Side-chain substitutions in a nanobody directed at a YdhG-like domain-containing protein

The site on this YdhG-like domain-containing protein poses a problem of mixed chemistry. Its largely helical surface places nonpolar side chains among acidic and basic ones, so a binder must cover the former while accommodating charges that are costly to remove from water. Binding has not been measured, and all structures and outcomes here are computed predictions.

Target sequence: MAAPKTRPTNQDVTAFLDGVEPPRRRVEGHALRALMERVTQQPGVMWGPTMVGFGSTLYTNTLGTHTWFDVGFSPRKPAMTIYGVHNGYEPVNPLLTQLGPHTTGKSCLYVNRLEDIDLDVLERLISDAWKSVNG

Starting nanobody (VHH) sequence: EVQLVESGGRLVRTGGSLRLSCAASGLTSSDYLMSWFRQAPGKEREVVADITGSGGPTWHADFVKGRFTISRDNAKNTVYLQMNSLKPEDTAVYYCARFSIEGRRLARHWGQGTQVTVSS

Backbone model:
């Protein structure tokens, strides 16, 4: 899969999600969009070809000043990828032990089926992450 | 309230065919996923096939691809699993499941299951 783009686009999130395959990821994508819009009170925006992001934060590195979304997700065939909740550079939120089946990457969660996890716990994890950046 | 009722499971011979039905009631939202799962004795439950509530795209697990077909009749709120070229390895309890958003919460519903037994 190509690397994600680092900036928001004008691509229609609904049209993207309606075209996602397999059908499990399509339904899960709409569910996560609704959940994250509720928690963040922000609309989802496409970032690169496959990521739906919420909010944005500036950061600066040796290549200049850039933006990145604060929480988001990307529907992928093997798993739903959830961004902003896990950051290997920061203390682990203890609610992760209550979430249910998942794995972690450096800065994301991977969930094979949303129906296998506790979505109230996920919502709390997203809320904690959002507040840590925005409030 | 959502209710899922499976039917059609029975004993069939290897190579035979069978159609399972799952009658759903309670919700009319198009933003849901209907699935067939199966669980053989001593094994974990596994997803067999998925279909969206609108009756659009489908997905089938590799171990049933080409042999099983999920479909639905929206007028009857019924999902089907057509099972062809059955093998003894297909012996399992088959469950219908629904994954949906109801209000602000994700909802998961399971049927009671229907037994399929494939004799050699």
């Amino acid at each position: 899969m190509a690397a994600p783009k680092t900036r928001p686009t004008n691509q229609d999130v609904t049209a993207f999600l309606d075209g996602v395959e397999p059908p499990r990821r399509r339904v899960e994508g709409h569910a996560l969009r609704a959940l994250m819009e509720r928690v963040t009170q922000q609309p989802g925006v496409m970032w690169g070809p496959t990521m739906v992001g919420f909010g944005s934060t500036l950061y600066t590195n040796t290549l200049g000043t850039h933006t990145w979304f604060d929480v988001g997700f990307s529907p992928r065939k093997p798993a739903m990828t959830i961004y902003g909740v896990h950051n290997g550079y920061e203390p682990v939120n203890p609610l992760l032990t209550q979430l249910g089946p998942h794995t972690t990457g450096k800065s994301c969660l991977y969930v094979n089926r949303l129906e296998d996890i506790d979505l109230d716990v996920l919502e709390r994890l997203i809320s904690d992450a959002w507040k840590s950046v925005n409030g | 309230e959502v209710q899922l009722v499976e039917s059609g499971g029975r004993l069939v011979r290897t190579g035979g065919s069978l159609r399972l039905s799952c009658a759903a009631s309670g919700l009319t939202s198009s933003d849901y996923l209907m699935s067939w799962f199966r669980q053989a004795p001593g094994k974990e439950r596994e997803v067999v096939a998925d279909i969206t509530g609108s009756g659009g795209p489908t997905w089938h697990a590799d171990f049933v691809k080409g042999r099983f077909t999920i479909s639905r009749d929206n007028a009857k709120n019924t999902v089907y699993l057509q099972m062809n070229s059955l093998k003894p390895e297909d012996t399992a309890v088959y469950y219908c499941a629904r994954f949906s958003i109801e209000g602000r919460r994700l909802a998961r519903h399971w049927g009671q299951g229907t037994q399929v037994t494939v004799s050699s």

Residues are numbered sequentially along each chain, not by an antibody scheme. Each design is made from and compared with the template, the best design so far.

Serine in place of Asp50, in the binder's CDR2 loop, is computed to be strongly unfavorable. Asp50 forms a salt bridge with target Arg24, and the variant has no reliable predicted pose. A short, neutral serine cannot balance the arginine's charge, which probably accounts for the result. The starting sequence remains the template.

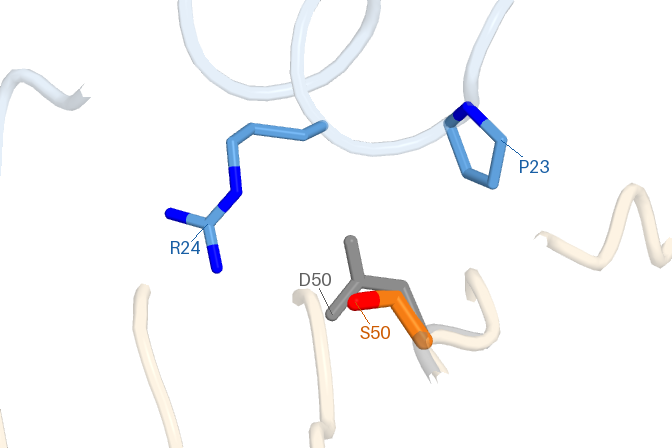
Serine in place of binder Asp50, laid onto the template's pose near target Pro23 and Arg24, with the old side chain gray, the new one orange and target residues blue. Here and below, any dashes link polar atoms that lie close in one sampled model; the text follows the consensus of the predictions, so the two can differ.

A design with tyrosine in place of Phe99 and phenylalanine in place of Leu106, both in CDR3, is computed to be unfavorable. In the template, Phe99 lies against target Val27, Glu28, Leu114 and Glu115, while Leu106 meets target Leu119. The variant cannot be placed with confidence. Both substitutions add bulk and may crowd the interface, but their effects cannot be separated, and neither is kept.

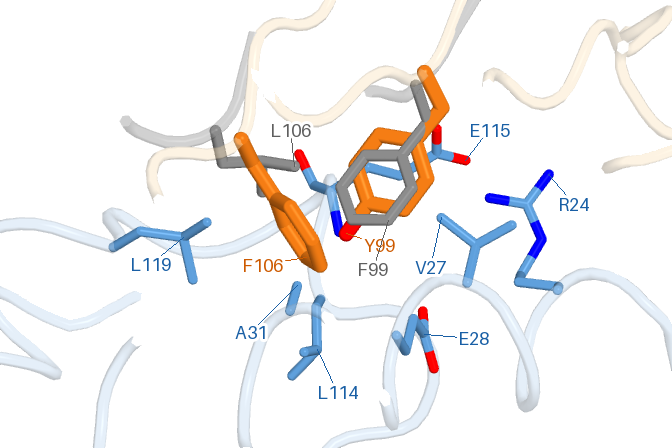
Tyrosine in place of binder Phe99 and phenylalanine in place of Leu106, with target residues including Val27, Glu115 and Leu119.

Alanine in place of Arg104, in CDR3, is computed to be favorable. The arginine rests against target Arg38 and makes a backbone hydrogen bond to it, bringing two positive charges together. Alanine preserves that bond and contacts target Ala34, so relief of repulsion is a plausible explanation. This design becomes the template.

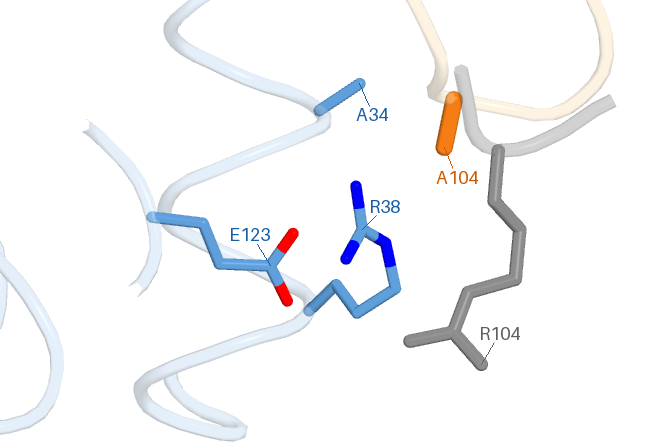
Alanine in place of binder Arg104, with target Ala34, Arg38 and Glu123.

With leucine in place of Phe99, the computed effect is favorable. Of the four target residues touched by the ring, leucine retains only Glu115 in this model. Binder Arg108 gains a salt bridge to that glutamate, while binder framework residue Phe37 loses contact with it. The smaller side chain may let the charged pair settle into better geometry. Leu99 is carried forward.

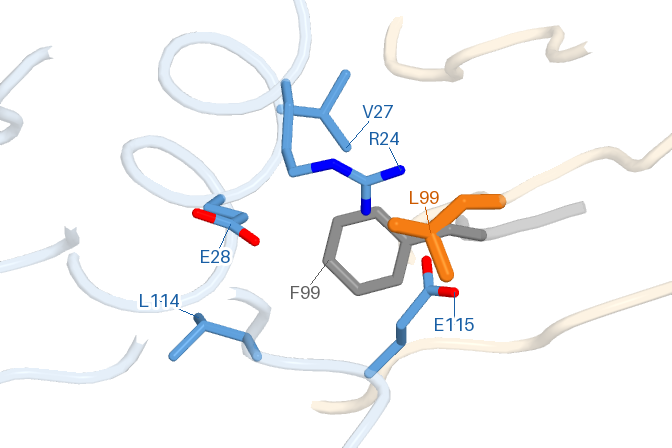
Leucine in place of binder Phe99, with target Arg24, Val27, Glu28, Leu114 and Glu115.

Serine in place of Thr52 together with glycine in place of Pro57, both in CDR2, is computed to be favorable. In the template, Thr52 contacts target Pro23 and Arg26, and Pro57 also meets Arg26. Their replacements only graze the target, but binder Gly56 gains a backbone hydrogen bond to Arg26. A less bulky, more flexible loop may bring its backbone within reach. Both substitutions enter the template.

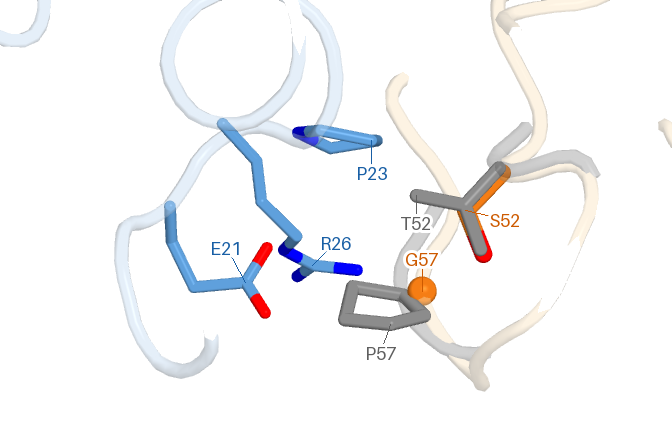
Serine in place of binder Thr52 and glycine in place of Pro57, with target Glu21, Pro23 and Arg26.

Threonine in place of Ser52, with Gly57 retained, is computed to be strongly unfavorable. Serine lightly brushes target Pro23 and Arg26, whereas threonine sits against Pro23. This comparison shows that serine matters in the loop containing Gly57, although the contacts do not explain so large a penalty. Ser52 stays.

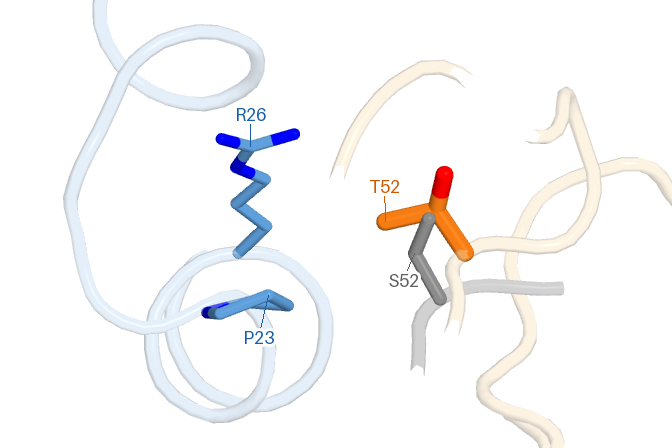
Threonine in place of binder Ser52, with target Pro23 and Arg26.

Combining glutamate in place of Leu33, in CDR1, with valine in place of Ile101, in CDR3, is computed to be strongly unfavorable. Leu33 covers target Pro23 and Arg24, and Ile101 contacts target Val27, His30 and Ala31. No dependable pose emerges for the variant. Burying a carboxylate at position 33 or shortening the nonpolar side chain at 101 could each be responsible, and the pair is discarded.

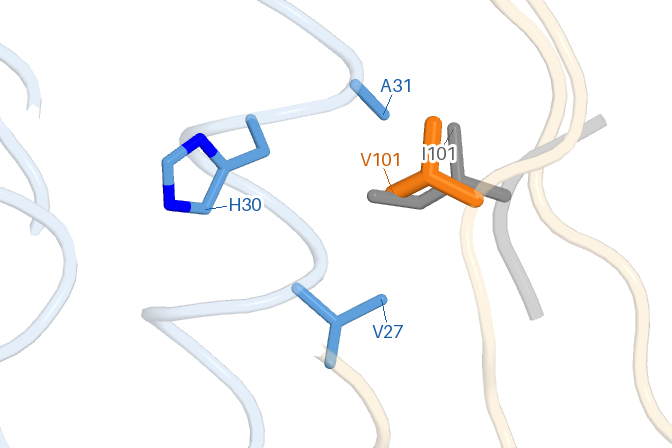
Valine in place of binder Ile101, with target Val27, His30 and Ala31.

For phenylalanine in place of Asp50, the computed outcome is strongly unfavorable. An aromatic ring cannot reproduce the salt bridge to target Arg24, and the binder's placement becomes uncertain. Since a small polar residue and a large nonpolar one both fare poorly here, the negative charge appears to be the important property. The template keeps Asp50.

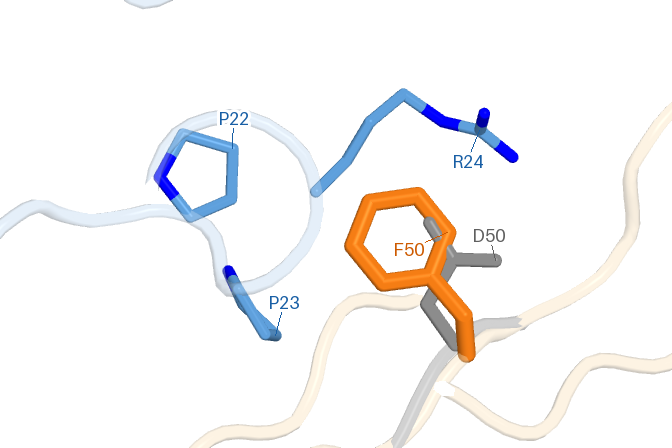
Phenylalanine in place of binder Asp50, laid onto the template's pose near target Pro22, Pro23 and Arg24.

A design carrying serine in place of Asp50 and threonine in place of Leu99 is computed to be strongly unfavorable. It removes the charge partner of target Arg24 and puts a shorter, more polar residue where leucine now contacts target Val27 and Glu115. Its own contacts cannot be assigned reliably. Ser50 alone already carries a large penalty, so little can be concluded about Thr99. Neither is retained.

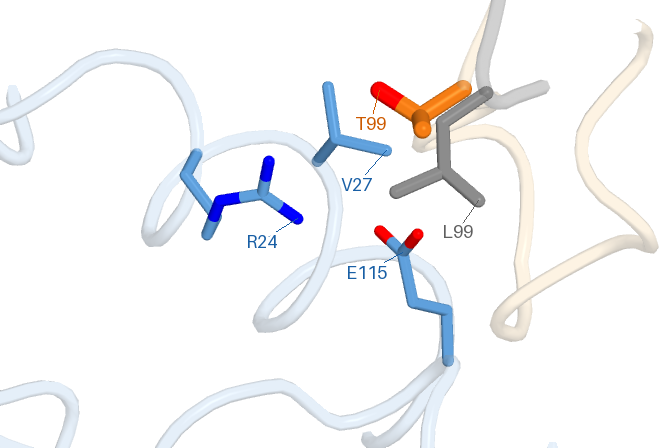
Threonine in place of binder Leu99, laid onto the template's pose near target Arg24, Val27 and Glu115.

Arginine in place of Ser35, in CDR1, is computed to be strongly unfavorable. Serine makes only marginal contact with target Arg24, and the variant has no well-defined pose. A long, positive side chain here could both crowd and repel the target arginine. The template is unchanged.

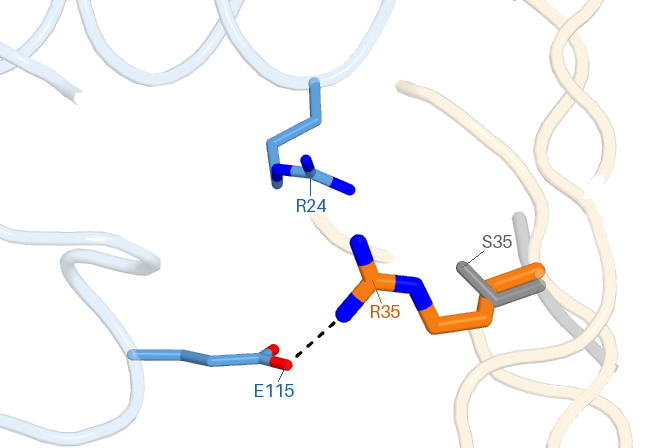
Arginine in place of binder Ser35, with target Arg24 and Glu115.

Leucine in place of Ser52 is computed to be unfavorable. It turns serine's glancing contacts with target Pro23 and Arg26 into fuller packing, and binder Arg108 gains a hydrogen bond to the backbone of target Glu115. However, the bond from binder Gly56 to target Arg26 disappears, which may outweigh these gains. Size alone cannot explain this position, since the smaller threonine carries the greater penalty. Serine is retained.

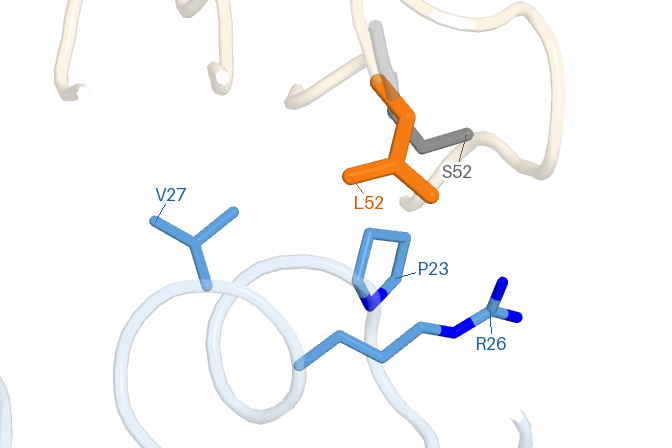
Leucine in place of binder Ser52, with target Pro23, Arg26 and Val27.

Together, leucine in place of Ile101 and arginine in place of Ala104 are computed to be favorable. Leu101 keeps the contacts with target His30 and Ala31 but gives up Val27. Where Ala104 only skims target Ala34 and Arg38, arginine lies against Ala34 and forms a salt bridge with target Glu37. Binder Arg105 loses its salt bridge to target Asp120. Arg104 thus pairs with an acid, whereas in the starting design it sits beside another arginine, which may explain why it is now accommodated. Neither substitution can be credited alone, and both join the template.

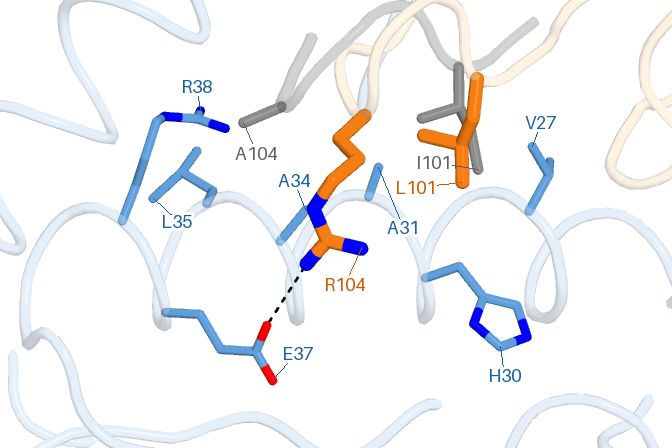
Leucine in place of binder Ile101 and arginine in place of Ala104, with target residues including His30, Ala31, Ala34, Glu37 and Arg38.

Threonine in place of both Asp31, in CDR1, and Ser52 is computed to be unfavorable. Thr31 removes a negative charge near target Asp18 and contacts target Val27 and His30, while Thr52 and binder Trp59 settle against target Pro23. Three binder residues lose interactions with the target: Asp50 its salt bridge to Arg24, Gly56 its hydrogen bond to Arg26, and Leu101 its contact with His30. Binder Arg104 also moves against the like-charged target Arg38. Thr52 could account for the decline, leaving the effect of Thr31 unresolved. The design is set aside.

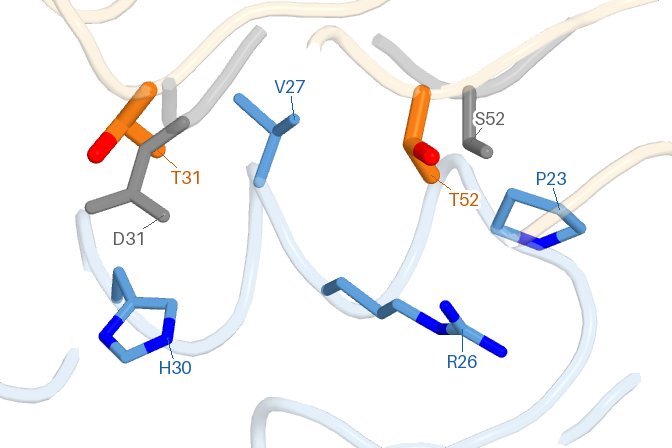
Threonine in place of binder Asp31 and Ser52, with target Pro23, Arg26, Val27 and His30.

With tyrosine in place of Leu33, the design is computed to be strongly unfavorable. Leucine fits against target Pro23 and Arg24, while the variant yields no trustworthy pose. The larger, more polar ring may not suit this space, consistent with the poor result of the design containing Glu33. Leu33 remains.

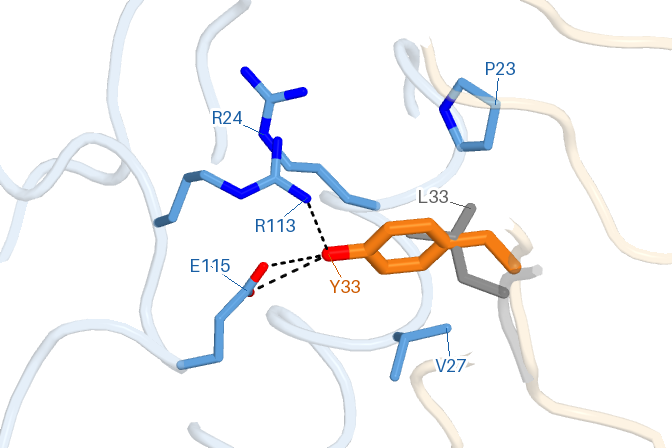
Tyrosine in place of binder Leu33, with target Pro23, Arg24, Val27, Arg113 and Glu115.

Threonine in place of both Ser52 and Arg104 is computed to be strongly unfavorable. Thr52 again presses on target Pro23, and binder Gly56 loses its bond to target Arg26. Thr104 keeps contact with target Ala34 but exchanges the salt bridge to target Glu37 for a hydrogen bond to Arg38. Binder Arg105 regains its salt bridge with target Asp120, apparently without compensating. Because Thr52 is costly alone, the contribution of Thr104 is unclear, and neither is adopted.

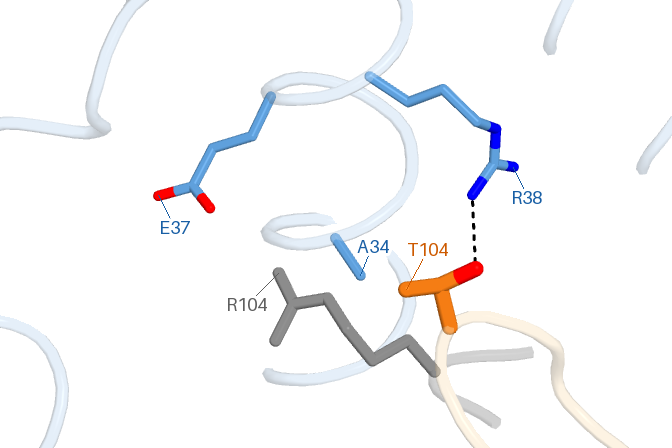
Threonine in place of binder Arg104, with target Ala34, Glu37 and Arg38.

The best design overall has serine in place of Thr52, glycine in place of Pro57, and leucine in place of both Phe99 and Ile101, with position 104 restored to arginine. It is computed to be far more favorable than the starting nanobody, and its interface is predicted with confidence.

Final sequence: EVQLVESGGRLVRTGGSLRLSCAASGLTSSDYLMSWFRQAPGKEREVVADISGSGGGTWHADFVKGRFTISRDNAKNTVYLQMNSLKPEDTAVYYCARLSLEGRRLARHWGQGTQVTVSS

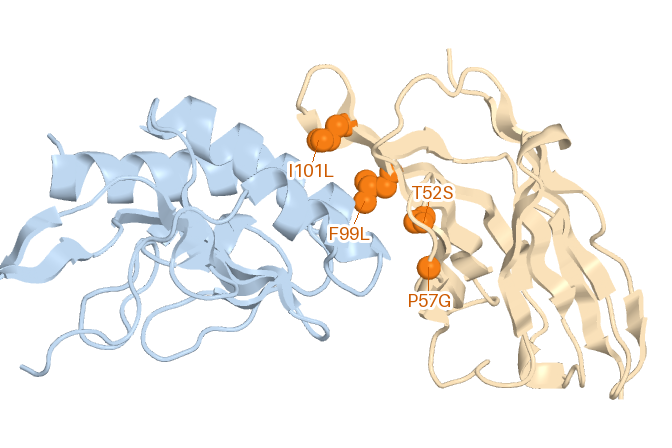
The final complex, with the target pale blue, the binder pale orange and side chains that differ from the start as orange spheres.

The predictions favor a binder that pairs this target's charges and covers its nonpolar patches with moderately sized aliphatic side chains. The clearest preference is for an acidic residue at binder position 50, opposite target Arg24. In the final model, binder Arg104, Arg105 and Arg108 also pair with target Glu37, Glu123 and Glu115, respectively, although the value of Arg104 appears to depend on its surroundings. Binder leucines supply much of the packing against the target: Leu33 on Pro23 and Arg24, Leu99 on Val27 and Glu115, Leu101 on His30 and Ala31, and Leu106 on Ala31, Leu114 and Leu119. In CDR2, the favored combination is Ser52 with Gly57, which accompanies a backbone hydrogen bond from Gly56 to target Arg26.

On the binder, the predictions disfavor a neutral residue at 50, arginine at 35, tyrosine at 33, and threonine or leucine at 52 once Gly57 is present, and they prefer leucine to phenylalanine at 99. Added packing does not appear to compensate for the loss of a well-placed salt bridge or backbone hydrogen bond.